Substitutions in a nanobody directed at an archaeal Rieske domain-containing protein

The surface covered by the nanobody, on a Rieske domain-containing protein from Archaea, consisted mostly of loops that displayed leucine, proline, tryptophan and histidine side chains. Nothing was tested at the bench, and all structures and changes in binding were computed.

Target sequence: MPDEYVRVASTSEIPADKMKAVQYKSQQICLANIKGKFCAIKNTCTHLGGPLAQGKLEDHIVECPWHGSRFDLTTGEVRRGPAQTPEPVYEVKVEGTSILIRPK

Starting binder sequence: QVQLVESGGGLVQAGGSLRLSCAASGFKDPILAMAWYRQAPGKEREWVAAIFIIDGIPRYADSVKGRFTISRDNAKNTVYLQMNSLKPEDTAVYYCNVVVRISVGLLSDYWGQGTQVTVSA

Predicted starting complex, target first:
Amino acid sequence: MPDEYVRVASTSEIPADKMKAVQYKSQQICLANIKGKFCAIKNTCTHLGGPLAQGKLEDHIVECPWHGSRFDLTTGEVRRGPAQTPEPVYEVKVEGTSILIRPK
Amino acid sequence: QVQLVESGGGLVQAGGSLRLSCAASGFKDPILAMAWYRQAPGKEREWVAAIFIIDGIPRYADSVKGRFTISRDNAKNTVYLQMNSLKPEDTAVYYCNVVVRISVGLLSDYWGQGTQVTVSA
């Protein structure tokens, strides 16, 4: 059975070209607003656990604030090391002003 | 059994200093990183500083650069946060965080109970 959607934020909490750490059950998720589209990946950098949502956002790429690993927010793929493992991706649905997510 | 014990919090006037300590014990898995986070009332927990066991190189959130210094005792698994030039916005519960390697490609982390820092104007 597919995982349930969980409401994690309102759209007003995350302006365009910003990102925020949100909670899906017990996990922290990096939720980003990329020119009006919301993308979500696990917030814990796969290198050493750095908090991705406190890093830099450029286009659809997030850079971890610890060692500069880069991840594609749309696919979870590593774009630059030292991280070597992709991030889990979350599906995002917007209902009115509510942002809901679930694992992809 | 794993134990993280923070200490050193308290009440201090703006411009003052505090030194936080976190003693880590009982870890069976290799520690890779030690960090400080903080959470003010009504806000999300935020990362403040981190130090890495392999190279000892610290990292800081922009809001604390130049004011806070993270360090560790090489002989012990104890991490410190020296907080200088404190501001009212630094008021928060400060948490110690330890990251370990469980297996190849798998990390886990542990959190202390937190120590309150209150900075009065």

Residues were numbered sequentially along each chain, without an antibody numbering scheme. At the start, target Leu48 lay against binder Leu32 (CDR1), Phe52 (CDR2) and Leu107 (CDR3). Target Trp66 was surrounded by binder Trp47 (framework) and Ala50, Phe52 and Arg59 (CDR2). Each variant was built on the current lead, initially the starting design, and compared with it.

1. With glycine in place of Ala33, lysine in place of Ala35 and asparagine in place of Arg59, predicted affinity for the target fell sharply. Both alanines had grazed target Trp66, while Arg59 had rested on it and hydrogen-bonded to its backbone. The variant could not be placed confidently, so its contacts were unknown. A long, charged lysine may have fitted poorly beside the indole ring.

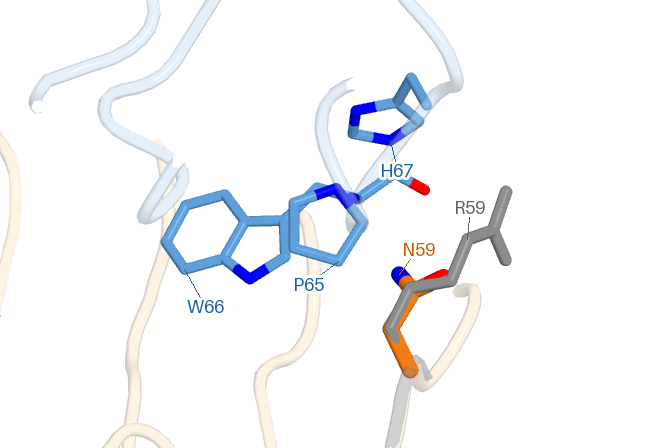
Asparagine in place of Arg59 near target Pro65, Trp66 and His67, laid onto the earlier pose, with the old side chain gray, the new one orange and target residues blue. These views use one predicted model apiece and draw its polar contacts as dashes; the discussion ignores those that don't recur across predictions.

2. The variant with valine in place of Phe52, glutamate in place of Val99 and leucine in place of Arg101 looked like a step backward in the predictions. Phe52 had spanned target Leu48, Trp66 and His67, whereas the smaller valine reached only the last two. In CDR3, Glu99 settled against target Gly49, and Leu101 lost the arginine's light touch on target His67's fellow histidine, His47. Contacts gained elsewhere did not make up the difference.

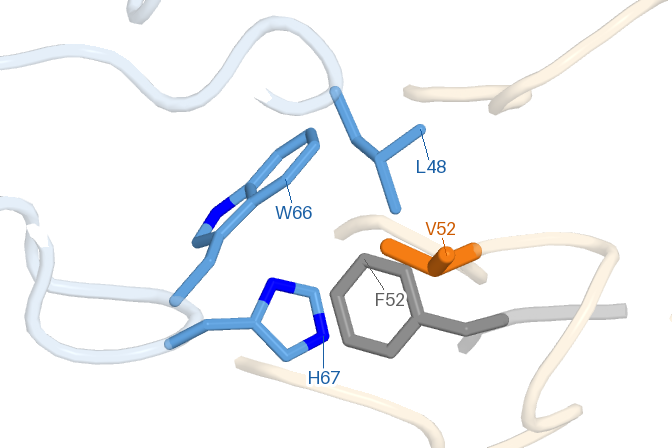
Valine in place of Phe52, with target Leu48, Trp66 and His67.

3. Judged against the current lead, the variant with arginine in place of Ala33, isoleucine in place of Val99 and methionine in place of Leu107 had a looser predicted hold. Arg33 gained a hydrogen bond to the backbone of target Gly49 and leaned on Trp66, while Ile99 made only glancing contact. Met107 lay on target Thr46 instead of Leu48. Losing that leucine pairing, along with the contact between binder Trp47 and target Pro65, may have outweighed the gains.

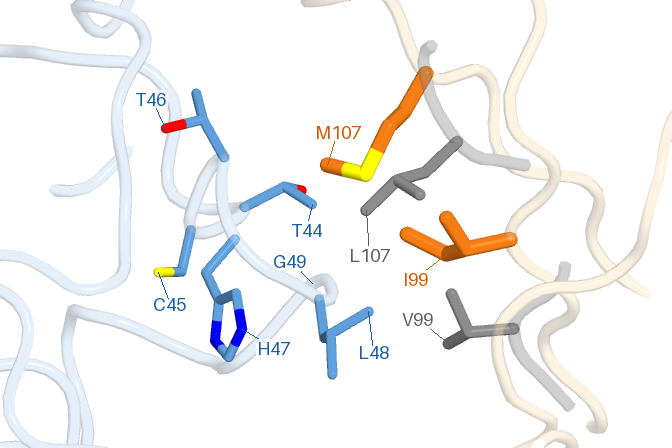
Methionine in place of Leu107 and isoleucine in place of Val99, with target Thr44 through Gly49.

4. The modelled interaction benefited from valine in place of Ala50, asparagine in place of Val99 and asparagine in place of Gly105. Val50 kept the contact with target Trp66 and offered the ring more nonpolar surface. Asn99, like the valine before it, only skimmed the target. Asn105 hydrogen-bonded to target Thr85, where glycine had made no lasting contact. No substitution could be credited alone, and all three entered the current lead.

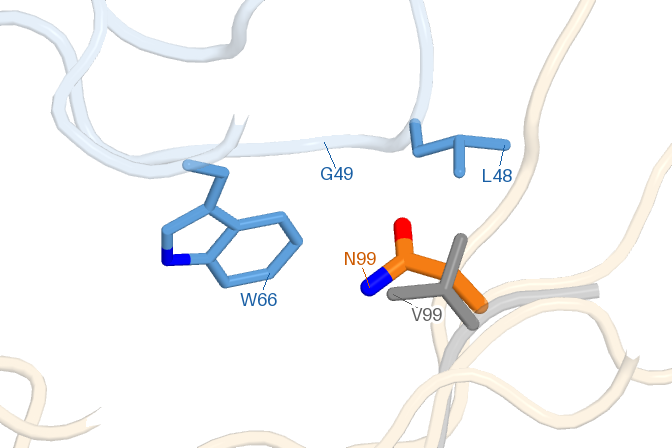
Asparagine in place of Val99, with target Leu48, Gly49 and Trp66.

5. With threonine in place of Phe52, leucine in place of Arg59 and tyrosine in place of Asn99, computed affinity fell. Thr52 no longer reached target Trp66, and Leu59 stayed against that residue but could not supply the arginine's hydrogen bond. Tyr99 added contacts with target Thr44 and Gly49, including a bond to the Gly49 backbone. Thinner coverage of Trp66 was a plausible cause.

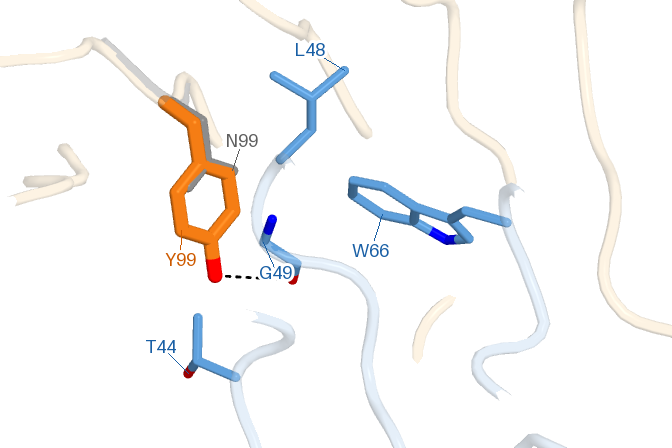
Tyrosine in place of Asn99, with target Thr44, Leu48, Gly49 and Trp66.

6. The variant with tyrosine in place of Phe52, histidine in place of Arg101 and phenylalanine in place of Leu107 looked like a long step backward in the model. In the current lead, Arg101 hydrogen-bonded to the backbone of target His47, and Phe52 and Leu107 both touched target Leu48. No reliable pose emerged for the variant. The added hydroxyl or rings may have crowded this loop, but no contacts were available to show it.

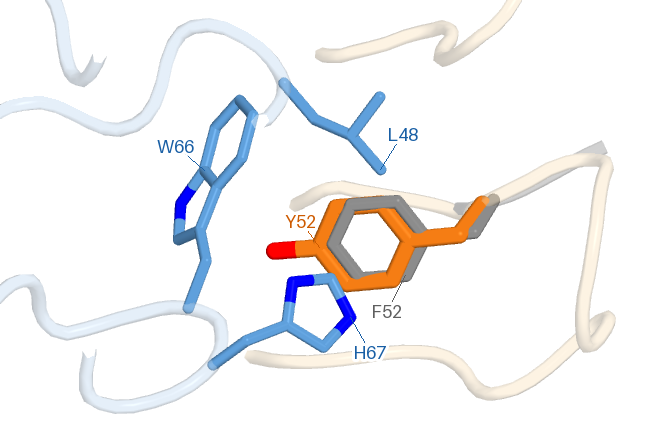
Tyrosine in place of Phe52, laid onto the earlier pose, with target Leu48, Trp66 and His67.

7. Relative to the current lead, the variant with threonine in place of Lys28, serine in place of Phe52 and leucine in place of Arg101 was predicted to hold far more loosely. Binder position 28 made no persistent contact either way. Ser52 merely brushed target Leu48 and His67 and left Trp66, while Leu101 forfeited the bond to the target His47 backbone. Other binder residues gained contacts nearby, but apparently could not stand in for the ring and the hydrogen-bond donor.

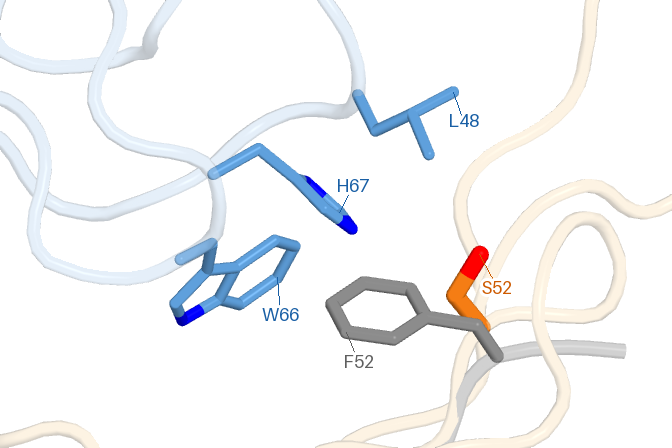
Serine in place of Phe52, with target Leu48, Trp66 and His67.

8. The predicted interaction benefited from glycine in place of Asn105, aspartate in place of Leu106 and valine in place of Leu107. Gly105 gave up the bond to target Thr85, but Asp106 formed a salt bridge with target Lys42, where leucine had made no stable contact. Val107 moved from target Leu48 to Thr44 and Thr46 and made a backbone hydrogen bond to Lys42. Binder Arg101 also gained a bond to the target Thr46 backbone. CDR3 thus seemed better matched to this polar stretch, and the variant became the current lead.

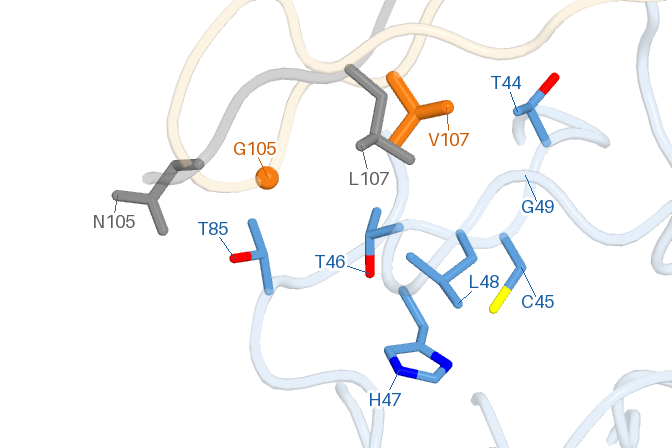
Valine in place of Leu107 and glycine in place of Asn105, with target Thr44 through Gly49 and Thr85.

9. With proline in place of Val50, aspartate in place of Phe52 and aspartate in place of Asn99, predicted affinity dropped steeply. The original residues had covered target Leu48, Gly49, Trp66 and His67, and the variant had no dependable pose. Proline can disrupt a strand, and carboxylates are costly to bury against nonpolar groups, so either could have contributed.

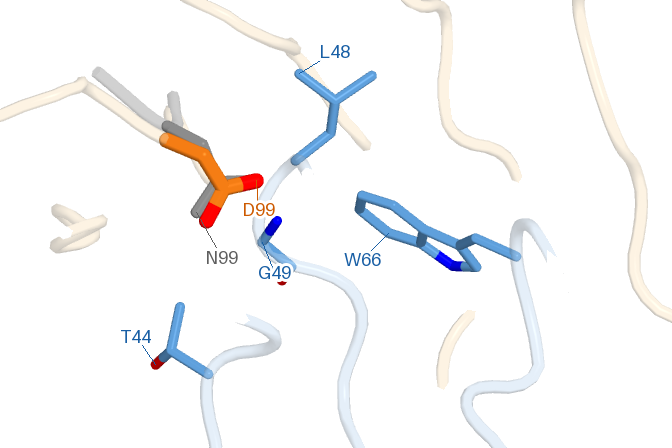
Aspartate in place of Asn99, with target Thr44, Leu48, Gly49 and Trp66.

10. The variant with tyrosine in place of Leu32 and leucine in place of Val50 looked like a major setback in the computation. Leu32 had sat against target Leu48 and Val50 against target Trp66. The model found no convincing arrangement for the variant, perhaps because the larger side chains overfilled spaces that were already snug.

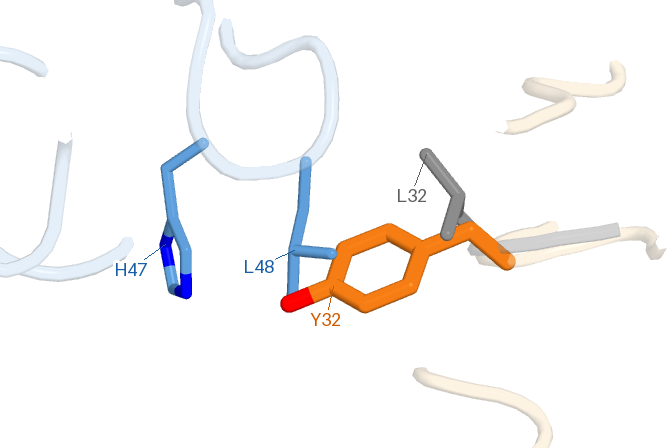
Tyrosine in place of Leu32, laid onto the earlier pose, with target His47 and Leu48.

11. Compared with the current lead, the variant with leucine in place of Val50 and threonine in place of Gly105 had a much looser modelled hold. Leu50 still met target Trp66, but Thr105 lost the glycine's faint contacts with target Thr46 and Thr85. The binder shifted, separating its Leu32, Asn99 and Arg101 from target Leu48, Gly49 and Thr46, respectively. Both Leu50 variants had now fared badly, suggesting limited room beside Trp66, although neither isolated that substitution.

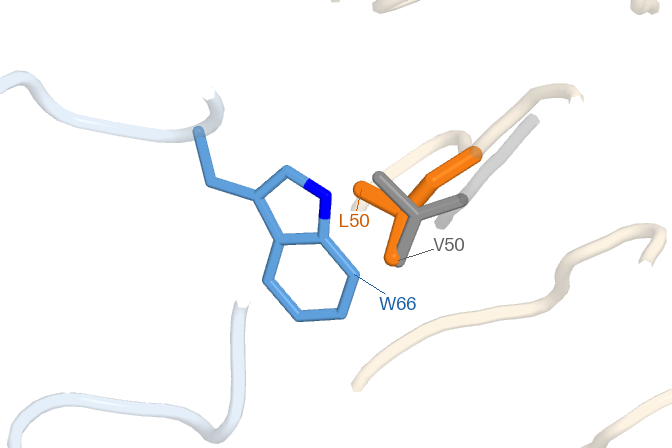
Leucine in place of Val50, with target Trp66.

12. The computed interaction suffered greatly with valine in place of Phe52, lysine in place of Arg59 and serine in place of Asn99. Lys59 preserved the arginine's contacts with target Trp66 and added His67. Val52, however, retained only target Leu48, and the shorter Ser99 scarcely reached target Gly49. As in variant 2, valine seemed too small to span the phenylalanine's three partners.

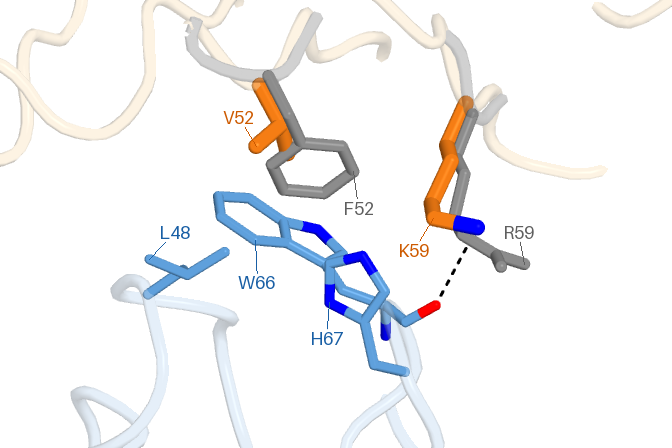
Valine in place of Phe52 and lysine in place of Arg59, with target Leu48, Trp66 and His67.

13. With leucine in place of Arg59 and leucine in place of Asp109, predicted affinity rose. Leu59 stayed on target Trp66 without the backbone hydrogen bond, which was evidently dispensable here. Leu109 lay against target Thr44, where aspartate had made no regular contact. Binder Asn99 now hydrogen-bonded to the backbone of target Leu48 and Gly49, and binder Val107 traded its Lys42 and Thr46 contacts for Leu48. Added nonpolar contact and a better-seated CDR3 may explain the gain. Both leucines were carried into the current lead.

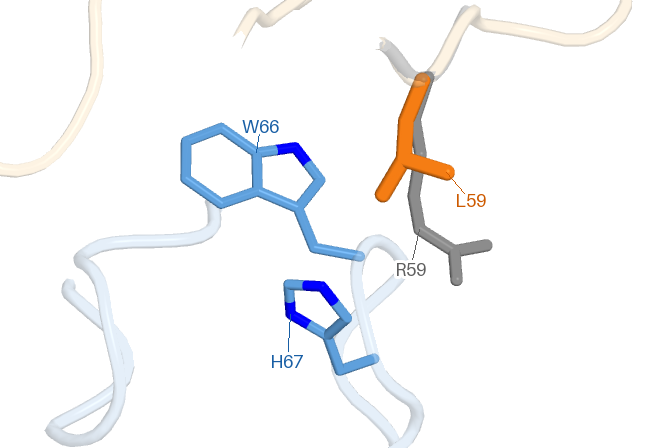
Leucine in place of Arg59, with target Trp66 and His67.

14. The variant with glutamate in place of Asp106 and alanine in place of Val107 looked like a large step backward in the predictions. Despite keeping the charge, Glu106 did not maintain the salt bridge to target Lys42, and Ala107 lost the valine's contacts with target Thr44, Leu48 and Gly49. Binder Asn99, Arg101 and Leu109 each lost a contact too, suggesting that the pair had helped to position the rest of CDR3.

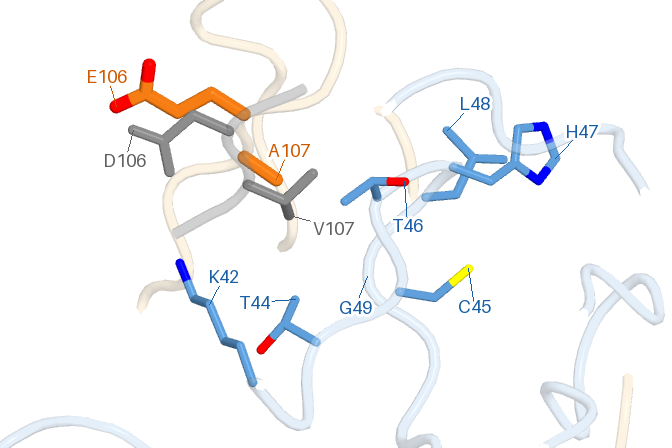
Alanine in place of Val107 and glutamate in place of Asp106, with target Lys42 and Thr44 through Gly49.

15. Set beside the current lead, the variant with phenylalanine in place of Leu32 and tyrosine in place of Arg101 had a looser predicted hold. Phe32 kept the contact with target Leu48. Tyr101 only grazed target His47, whereas arginine had bonded to the backbone of both Thr46 and His47, and binder Asn99 lost its bond to target Gly49. The missing hydrogen bonds were the likeliest explanation, since a guanidinium group can serve several backbone carbonyls at once.

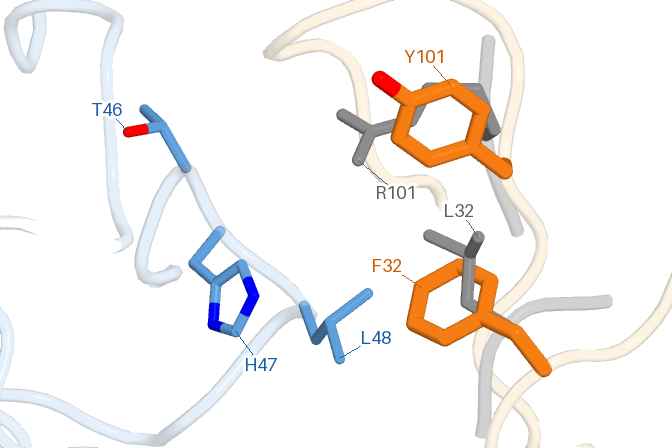
Tyrosine in place of Arg101 and phenylalanine in place of Leu32, with target Thr46, His47 and Leu48.

16. The modelled interaction suffered heavily with phenylalanine in place of Ala33, aspartate in place of Phe52 and glutamine in place of Gly105. Phe33 pressed on target Leu48 and His67, which alanine had touched lightly or not at all, but Asp52 lost all three of the ring's contacts. Gln105 remained peripheral, near target Thr85. Binder Leu32 also parted from target Leu48. A ring at binder position 33 apparently could not compensate for one removed at 52.

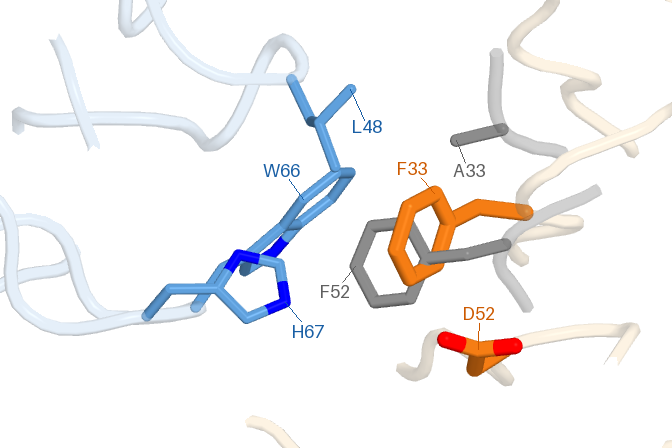
Phenylalanine in place of Ala33 and aspartate in place of Phe52, with target Leu48, Trp66 and His67.

17. With serine in place of Asn99 and aspartate in place of Val107, computed affinity fell. Ser99 lost both bonds to the backbone of target Leu48 and Gly49, and Asp107 made no sustained contact where valine had touched target Thr44, Leu48 and Gly49. The binder changed position, and its Arg101 lost both backbone bonds. Serine was probably too short, and aspartate poorly suited to this uncharged surface.

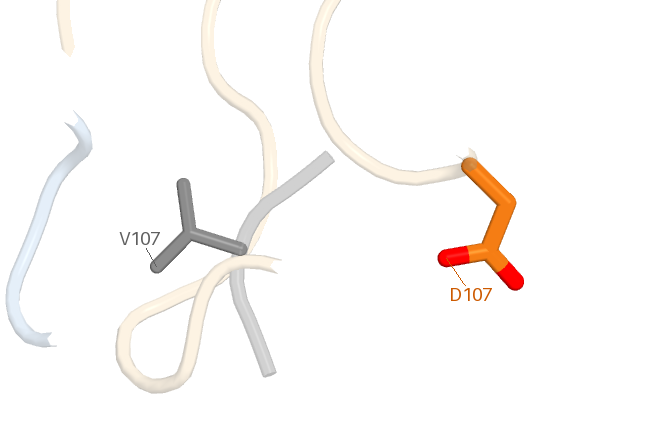
Aspartate in place of Val107, with the earlier binder laid onto the variant's pose and no target residue near enough to be drawn.

The best design overall was variant 13, which had a confidently modelled interface and was predicted to bind far better than the start. It differed from the starting binder by Val50, Leu59, Asn99, Asp106, Val107 and Leu109.

Final binder sequence: QVQLVESGGGLVQAGGSLRLSCAASGFKDPILAMAWYRQAPGKEREWVAVIFIIDGIPLYADSVKGRFTISRDNAKNTVYLQMNSLKPEDTAVYYCNVNVRISVGDVSLYWGQGTQVTVSA

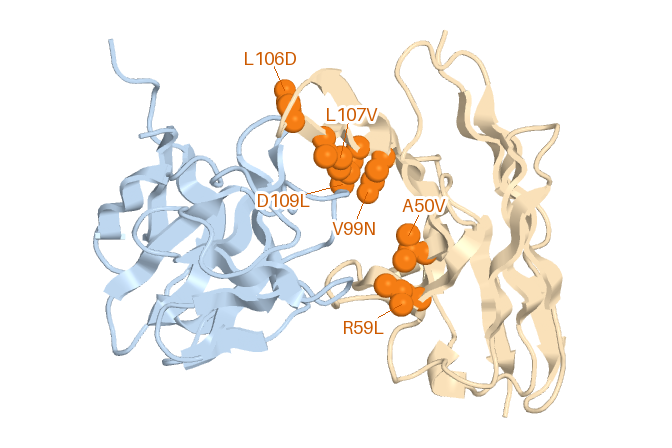
The final complex, with the target pale blue, the binder pale orange and side chains that differ from the start as orange spheres.

The predictions favored nonpolar coverage of target Leu48 and Trp66. Binder Phe52 bridged both and reached target His67, flanked by aliphatic Leu32, compact Val50 and Leu59. In the framework, binder Trp47 lay on target Pro51, Gln54 and Trp66, Tyr37 met target Pro51, and Glu44 formed a salt bridge with target Lys20. In CDR3, the predictions favored hydrogen-bond donors, Asn99 and Arg101, facing the backbone of target Thr46 through Gly49, a short acidic Asp106 beside target Lys42, and aliphatic Val107 and Leu109 over target Thr44.

They disfavored replacing binder Phe52 or Arg101, changing Ala33, placing aromatic rings at binder position 32 or leucine at 50, shortening Asn99, and putting alanine or aspartate at 107. Because every variant combined substitutions, these preferences for individual positions remained inferences.